The target is a DUF4440 domain-containing protein.

Target sequence: METDNDKLQVLEVTRQLTLLLMIYKNVVEMNKILDPSFTLTHITGYVQSKEEWFSDIESERMKYYSCTEIKASVKIDGDKAIFVGQNLLDAQIWGTRNNWRLQQTMHLEKRNGKWIILKSVATTF

Starting nanobody, numbered sequentially along the chain: DVQLQESGGGLVQAGGSLRLSCAASGSIDSFPMVGWWRQAPGKEREFVARIIGGDDTRLADSVKGRFTISIDSAENTLALQMNRLKPEDTAVYYCFALADDVYWGQGTQVTVSS

Predicted starting complex, target first:
Amino acid sequence: METDNDKLQVLEVTRQLTLLLMIYKNVVEMNKILDPSFTLTHITGYVQSKEEWFSDIESERMKYYSCTEIKASVKIDGDKAIFVGQNLLDAQIWGTRNNWRLQQTMHLEKRNGKWIILKSVATTF
Amino acid sequence: DVQLQESGGGLVQAGGSLRLSCAASGSIDSFPMVGWWRQAPGKEREFVARIIGGDDTRLADSVKGRFTISIDSAENTLALQMNRLKPEDTAVYYCFALADDVYWGQGTQVTVSS
């Protein structure tokens, strides 16, 4: 029961990030669910800080139009979780608009009853 | 499909300089990100430098002040100018470009002797 509830909460927060907050450029609400030291690793292997990512979102150097979820899975280990999502992401990334086929692996930790996203690693699928 | 080919590697004494070049089959100016990684024997790949949007450069802390990354639009090449080389810079250097996916060159060996 509690592990199933934890899985639903992790799915909710990761989907809130990818399907809503990123698309609407809501960096204020994104900051509430991301760790202070959150990083985003791009498919090139480049590690982008949260501050750099938010700057790129606000300036629309990274602009997200829609996200279609193909698969999602969650593994819970106590207060830690790993989310793996495969998405079709319609986005303009540094001047190039494409339908990106991205697998996003997110690491989460439960803090004060809430799941916080520590990092996201993107690969292609 | 994007093809990348590095050149300019070789053997150099510590304190010396080398200039690496990467030729691309597509317009180098059009890629969202281009850059360089390196890998020494038995070690993980290490970020060296990248350019985003043709003009936003960043270098790894370990090479900042010694290396310069640039695009030559006329020659359609990506360059890495490496100055004040150290033995620790010895590695295979790979250029990469982001397009619809990430593409890599075959690599060029840089060896810095003391």
């Amino acid at each position: 029961m509690e592990t199933d509830n934890d899985k639903l909460q992790v799915l909710e927060v990761t989907r809130q990030l990818t399907l809503l907050l990123m698309i609407y450029k809501n960096v204020v609400e994104m900051n509430k669910i991301l760790d202070p030291s959150f990083t985003l690793t791009h498919i090139t292997g480049y590690v982008q800080s949260k501050e750099e990512w938010f700057s790129d979102i606000e300036s629309e150097r990274m602009k997200y139009y829609s996200c279609t979820e193909i698969k999602a899975s969650v593994k819970i280990d106590g207060d830690k979780a790993i989310f793996v999502g495969q998405n079709l992401l319609d986005a303009q990334i540094w001047g190039t608009r494409n339908n990106w086929r991205l697998q996003q692996t997110m690491h989460l930790e439960k803090r004060n009853g809430k799941w916080i996203i520590l990092k996201s690693v993107a690969t292609t699928f | 499909d994007v093809q990348l080919q590095e050149s300019g590697g070789g053997l150099v004494q510590a304190g010396g300089s080398l200039r690496l070049s990467c030729a691309a089959s597509g317009s180098i100016d059009s890629f969202p990100m281009v850059g360089w990684w390196r890998q020494a024997p038995g070690k993980e790949r290490e970020f060296v430098a990248r350019i985003i949007g043709g003009d936003d450069t960043r270098l790894a802390d370990s090479v900042k002040g010694r290396f310069t990354i640039s695009i030559d639009s006329a020659e359609n090449t990506l360059a890495l100018q490496m100055n004040r080389l150290k033995p620790e810079d010895t590695a295979v250097y790979y250029c990469f470009a982001l397009a619809d996916d990430v593409y890599w060159g075959q690599g060029t060996q840089v060896t810095v002797s003391s």

All structures and outcomes here come from computational predictions, assessed at the binding interface, and none has been measured.

## Design 1: Leu98

The swap p.Leu98Phe produces far weaker predicted binding than the starting nanobody, which serves as the reference until something improves on it. Leu98, in the binder's CDR3 loop, rests against the target's Ile43, Thr44 and Trp94. With phenylalanine there, the complex cannot be placed reliably. A rigid ring may not fit where branched leucine does, although no new contacts are available to confirm this.

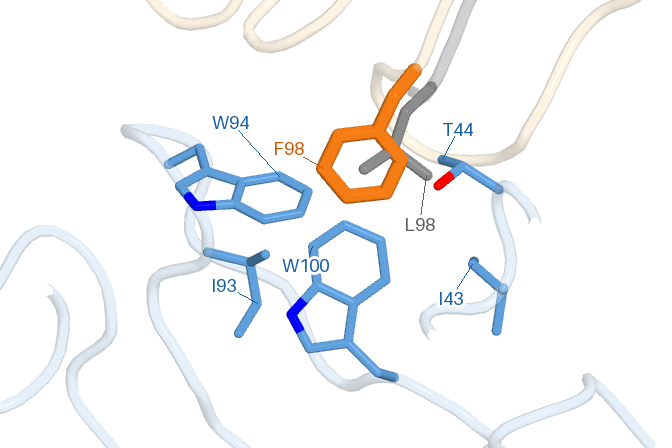
The p.Leu98Phe swap near the target's Ile43, Thr44 and Trp94, with the old side chain gray, the new one orange and target residues blue. Dashes in these pictures mark polar contacts in a single prediction; the discussion ignores those that don't recur across predictions.

## Design 2: Pro32 and Arg58

The pair p.Pro32Trp/p.Arg58Leu is predicted to fall far short of the reference. Pro32 in CDR1 lies against the target's Trp94 and Thr96. Arg58 in CDR2 packs against and hydrogen-bonds to the target's Tyr46, and forms a salt bridge with its Glu52. The variant has no dependable binding pose. Tryptophan adds considerable bulk and leucine cannot make arginine's polar bonds, so either could be responsible.

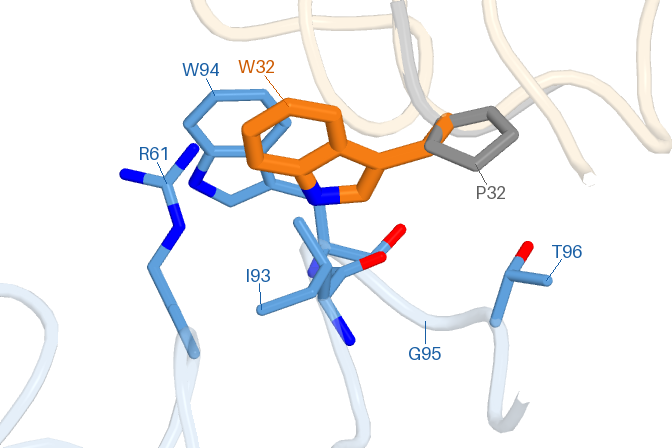
The p.Pro32Trp swap, laid onto the earlier design's pose, near the target's Trp94, Gly95 and Thr96.

## Design 3: Pro32 and Thr57

When p.Pro32Ala/p.Thr57Ile is applied, predicted binding stays about the same, and neither swap is kept. The binder's Ala32 still meets the target's Trp94 but no longer reaches Thr96. Position 57 in CDR2 makes no lasting contact as threonine or isoleucine. A small nonpolar residue therefore seems tolerable at position 32.

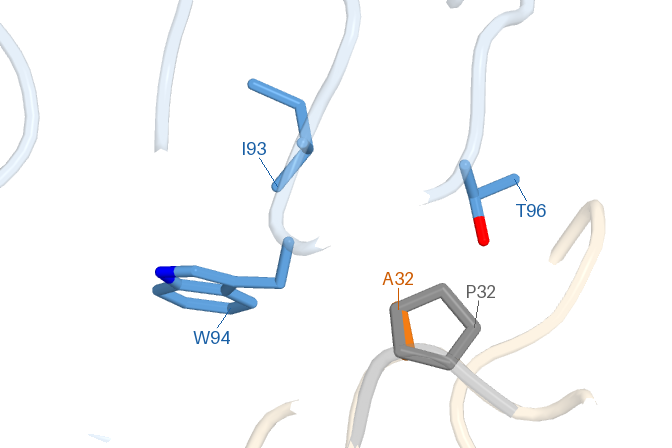
The p.Pro32Ala swap beside the target's Ile93, Trp94 and Thr96.

## Design 4: Val102

The complex bearing p.Val102Pro is likely far looser than the reference. Val102 in CDR3 sits against the target's Thr44, and with proline no convincing pose emerges. Proline restricts the backbone and removes its amide hydrogen, which may disturb this version of the loop.

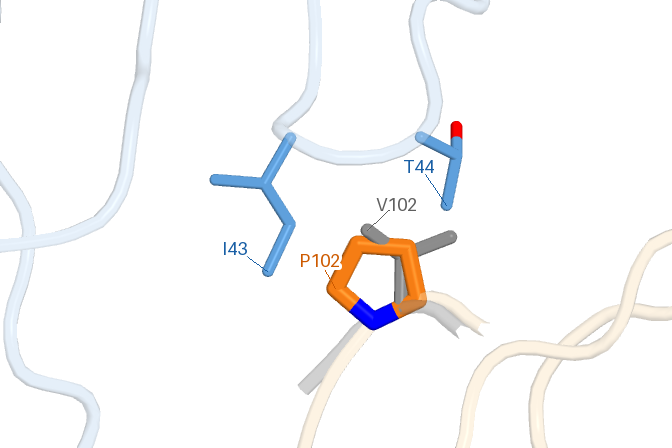
The p.Val102Pro swap beside the target's Ile43 and Thr44.

## Design 5: Ala99 and Asp100

The swaps p.Ala99Met/p.Asp100Gln yield weaker predicted binding. Both CDR3 positions lie at the fringe of the interface: before and after, residue 99 only grazes the target's Trp100, and residue 100 grazes its Asn98 and Trp100. The longer side chains gain nothing, and the contacts do not explain the decline.

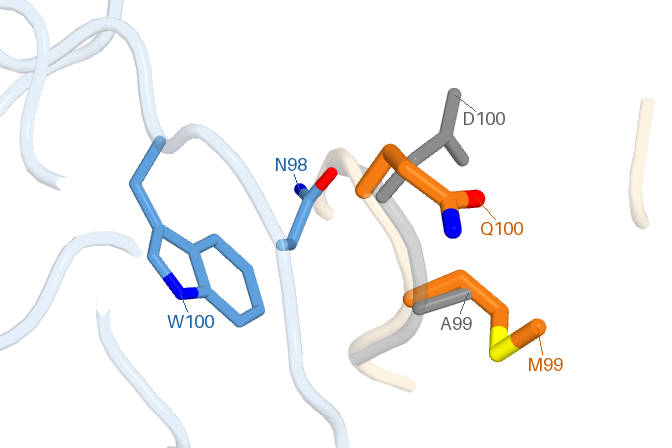
The p.Ala99Met/p.Asp100Gln swaps near the target's Asn98 and Trp100.

## Design 6: Met33 and Ala99

Set against the reference, p.Met33Glu/p.Ala99Arg is predicted to underperform. Met33 in CDR1 packs against the target's Thr44, Tyr46 and Trp94. Glutamate adds a hydrogen bond to Thr44 but lets go of Tyr46, while the binder's Arg99 stays peripheral.

The binder's Arg50 now leans on Trp94, and both it and Arg58 lose their hydrogen bonds to Tyr46. A carboxylate among aromatic rings may be costly and may distract the arginines, though the swaps cannot be judged separately.

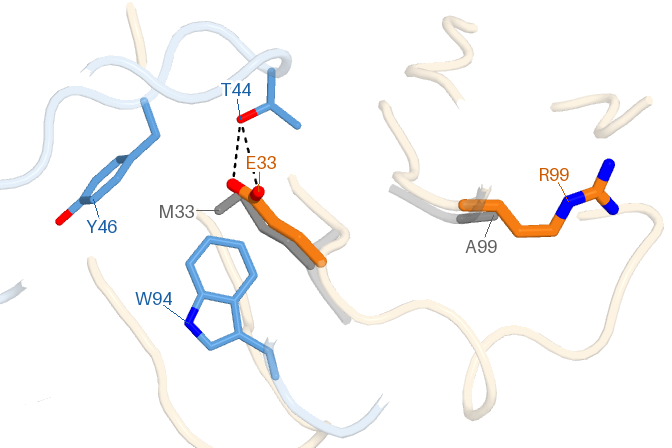
The p.Met33Glu/p.Ala99Arg swaps, shown with the target's Thr44, Tyr46 and Trp94.

## Design 7: Leu98

With p.Leu98His in place, the hold on the target should weaken. Histidine keeps leucine's contacts with the target's Ile43 and Thr44 but loses Trp94. Elsewhere, the binder's Ser30 gains a backbone hydrogen bond to the target's Thr96, and its Asp101 engages the target's Thr124, yet these do not compensate. Together with the phenylalanine result, this suggests that the site prefers an aliphatic side chain to a ring.

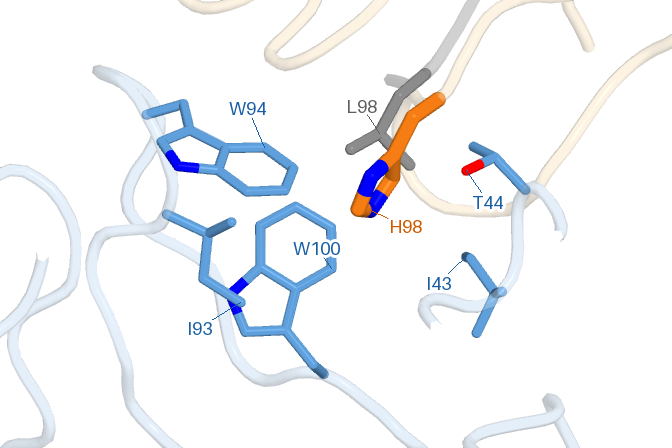
The p.Leu98His swap among the target's Ile43, Thr44, Trp94 and Trp100.

## Design 8: Phe96 and Val102

The complex carrying p.Phe96Gln/p.Val102Ala is likely tighter, and this design becomes the reference. The binder's Phe96, in CDR3, only packs against the target's Thr44. Glutamine keeps that packing and adds a hydrogen bond to the Thr44 backbone, while the smaller Ala102 still touches the same residue.

The binder's framework Trp37 also reaches the target's Tyr46, and its Asp101 packs against and hydrogen-bonds to the target's Thr124. Giving the backbone of a target loop a polar partner is a plausible benefit, but the credit belongs to the pair.

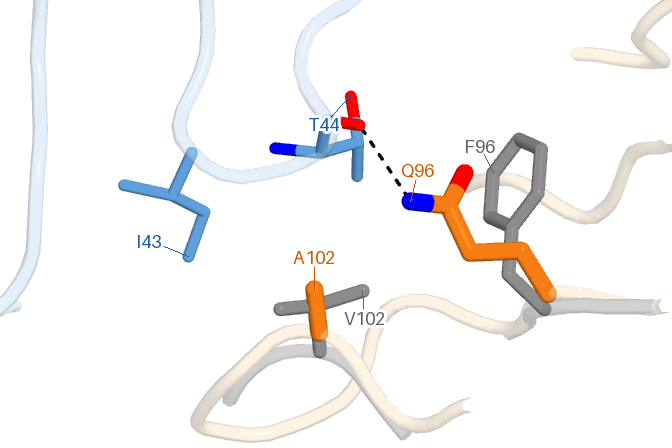
The p.Phe96Gln/p.Val102Ala swaps beside the target's Ile43 and Thr44.

## Design 9: Met33

The swap p.Met33Ala leaves predicted binding about where it was and is not carried forward. Alanine retains only the target's Trp94, giving up Thr44 and Tyr46. The binder's Arg50 also loses its hydrogen bond to Tyr46, and its Ala102 slips off Thr44. The contacts do not explain why this costs so little, but methionine's full reach appears dispensable.

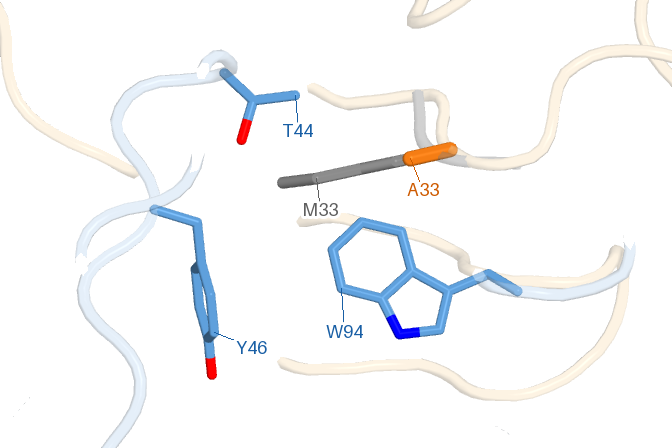
The p.Met33Ala swap near the target's Thr44, Tyr46 and Trp94.

## Design 10: Ile52

The swap p.Ile52Leu is predicted to outperform the reference and takes its place, joining Gln96 and Ala102. In CDR2, both isomers pack against the target's Trp94 and make a backbone hydrogen bond to its Arg61. The only new feature looks unfavorable: the binder's Asp56 comes close to the target's like-charged Asp56. Leucine branches farther from the backbone and may sit more comfortably against the indole ring, but the contacts alone do not account for the gain.

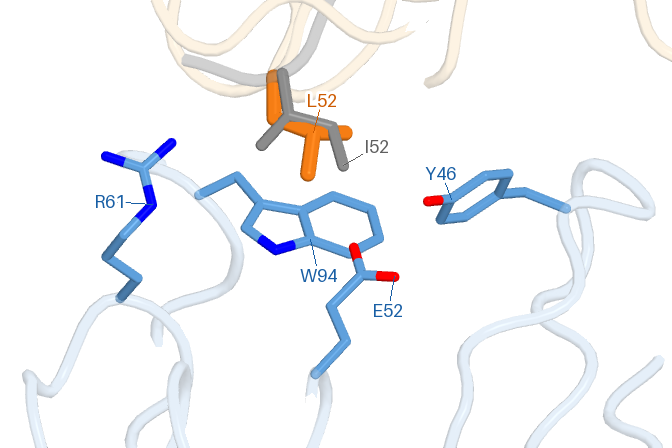
The p.Ile52Leu swap with the target's Tyr46, Glu52, Arg61 and Trp94.

## Design 11: Arg58 and Ala102

When p.Arg58Asn/p.Ala102Thr is introduced, binding should weaken sharply. Short, neutral asparagine loses Arg58's hydrogen bond to the target's Tyr46 and its salt bridge to the target's Glu52. The binder's Thr102 merely brushes the target's Ile43 and Thr44, and the binder's Met33 and Arg50 lose their packing and hydrogen bond, respectively, with Tyr46.

As in design 2, a large decline accompanies the removal of Arg58. Its length and charge probably matter, although each case includes another swap.

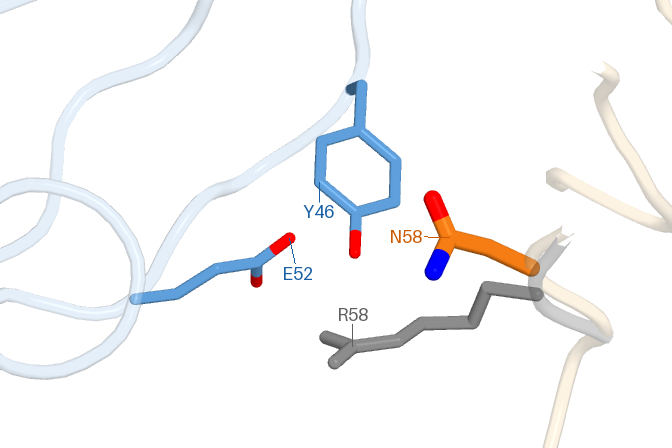
The p.Arg58Asn swap beside the target's Tyr46 and Glu52.

## Design 12: Ser30 and Pro32

The complex with p.Ser30Thr/p.Pro32His is likely much looser than the reference. In CDR1, Thr30 loses serine's faint contact with the target's Thr96. His32 packs against the target's Gly95 and Thr96, hydrogen-bonding to the backbone of the former and to the latter, but it leaves Trp94.

The binder's Leu98 also loses Trp94, and its Met33 loses Tyr46. New hydrogen bonds seem a poor exchange for packing against these aromatic residues.

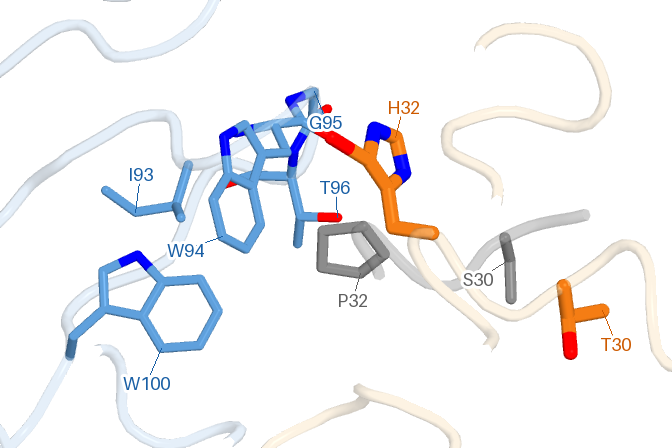
The p.Ser30Thr/p.Pro32His swaps near the target's Trp94, Gly95 and Thr96.

## Design 13: Gln96

The swap p.Gln96Asp gives weaker predicted binding. Aspartate loses glutamine's hydrogen bond to the backbone of the target's Thr44 and hardly reaches that residue, while the binder's Ala102 gains contact with the target's Ile43. Aspartate is shorter, charged and normally unable to donate a hydrogen bond. Because this swap is made alone, it supports the idea that glutamine's reach and amide are useful here.

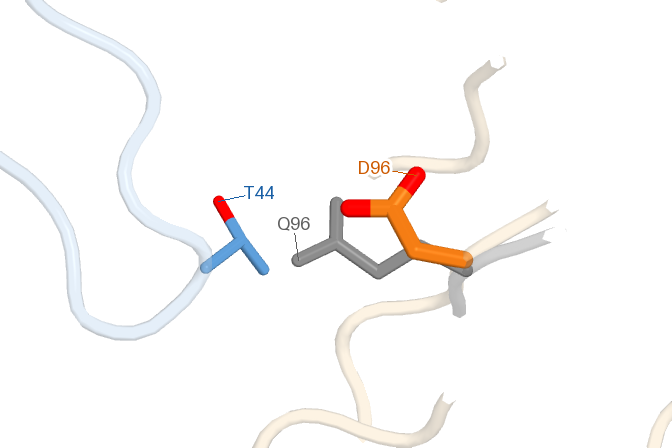
The p.Gln96Asp swap beside the target's Thr44.

## Design 14: Met33 and Gln96

Compared with the reference, p.Met33Glu/p.Gln96Phe is predicted to do far worse. The binder's restored Phe96 packs against the target's Thr44 without the backbone hydrogen bond. Its Glu33 again loses the target's Tyr46, and its Arg50 and Arg58 again lose their hydrogen bonds to that tyrosine. Arg58 gains a salt bridge with the target's Asp56 but also approaches the target's positive Arg61.

The repeated disruption around Tyr46 casts suspicion on glutamate, though losing glutamine may contribute too.

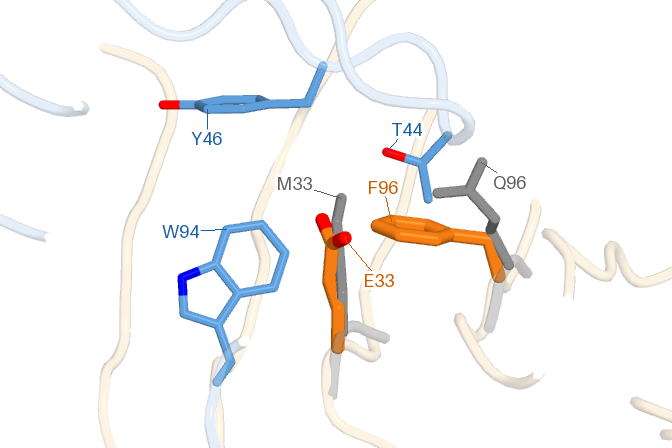
The p.Met33Glu/p.Gln96Phe swaps with the target's Thr44, Tyr46 and Trp94.

## Design 15: Pro32

With p.Pro32Val applied, the interaction should become far weaker. Valine touches the target's Trp94 and Thr96 just as proline does, but the neighboring binder residue, Met33, loses the target's Tyr46. That alone is unconvincing as an explanation, since design 9 tolerates the same loss. Alanine is accepted at position 32 in an earlier background, so valine's branching close to the backbone may be the difficulty.

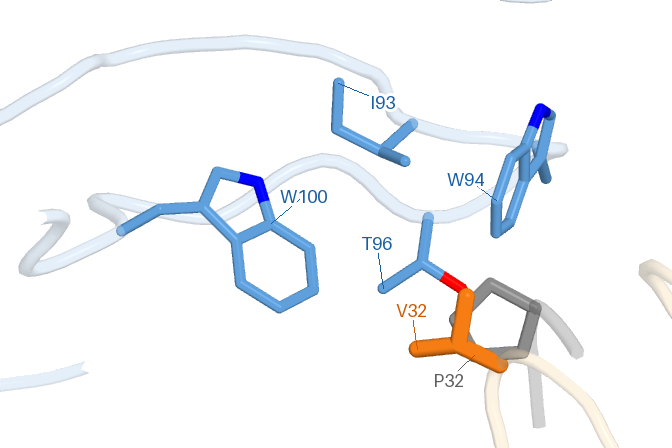
The p.Pro32Val swap near the target's Ile93, Trp94 and Thr96.

## Design 16: Asp55 and Asp100

The complex bearing p.Asp55Trp/p.Asp100His is likely looser than the reference. Asp55 in CDR2 forms a salt bridge with the target's Arg61, which tryptophan replaces with packing alone. Like the aspartate before it, the binder's His100 only skims the target's Ile43, Asn98, Trp100 and Thr124. The lost charge pair is the more visible cause, but design 5 also replaces Asp100 and declines, so both swaps may matter.

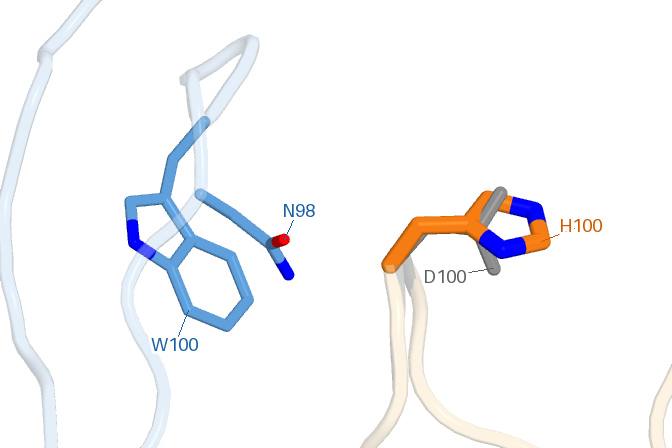
The p.Asp100His swap near the target's Asn98 and Trp100.

## Design 17: Pro32 and Ala102

The pair p.Pro32Ser/p.Ala102Pro results in weaker predicted binding. The binder's Ser32 keeps the target's Trp94 but loses Thr96. Its Pro102 packs against the target's Ile43 and Thr44, so proline can be accommodated in this background, unlike in design 4. However, the adjacent binder residue Asp101 loses both its hydrogen bond and its packing with the target's Thr124. Proline may be reshaping CDR3, though serine's share remains unknown.

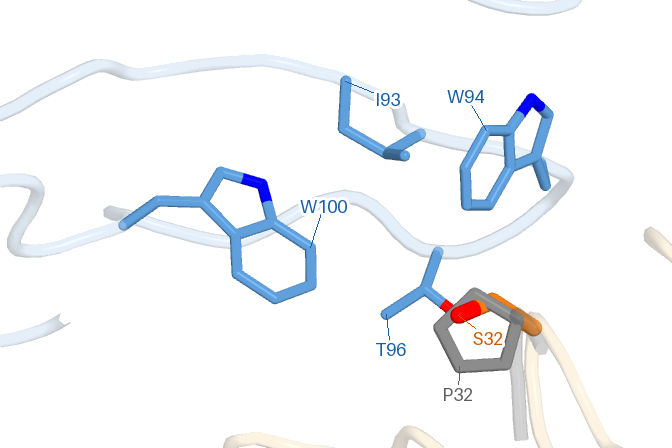
The p.Pro32Ser swap near the target's Ile93, Trp94 and Thr96.

## The overall best design

Design 10 is the best overall, carrying p.Ile52Leu/p.Phe96Gln/p.Val102Ala. It is predicted to bind far better than the starting nanobody, and its interface is modelled with confidence.

Final sequence: DVQLQESGGGLVQAGGSLRLSCAASGSIDSFPMVGWWRQAPGKEREFVARILGGDDTRLADSVKGRFTISIDSAENTLALQMNRLKPEDTAVYYCQALADDAYWGQGTQVTVSS

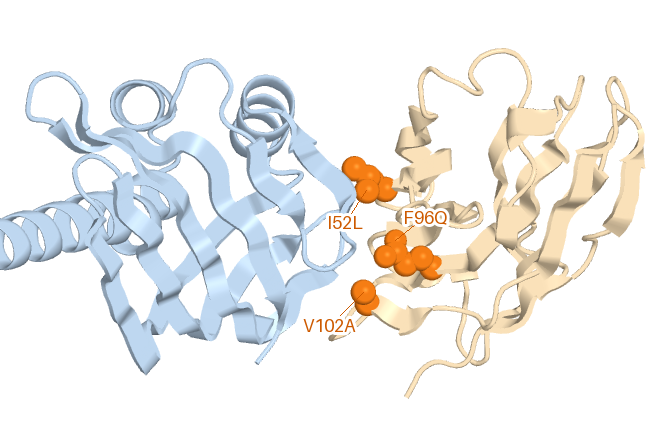
The whole final complex, with the target pale blue, the binder pale orange and the side chains that differ from the start as orange spheres.

## What this target wants from a binder

The predictions favor compact, nonpolar side chains around the target's Trp94: proline at binder position 32 and leucine at 52 and 98, with methionine or alanine at 33. At the target's Thr44, they favor a neutral hydrogen-bonding glutamine at binder position 96, paired with a small alanine at 102. In that setting the binder's Asp101 also engages the target's Thr124.

Around the target's Tyr46, the favored design keeps the binder's framework Trp37 and Phe47 for packing, and its Arg50 and Arg58 for hydrogen bonds and for salt bridges to the target's Glu52. The binder's Asp55 and Asp56 complement the target's Arg61.

The predictions argue against rings at binder position 98, aspartate at 96, valine at 32 and proline at 102. On the weaker evidence of paired swaps, they also discourage glutamate at 33, bulky residues at 32, larger residues at 99 and 100, and giving up the charge at 55 or 58. Additional hydrogen bonds do not appear to pay when packing against the target's Trp94 is lost.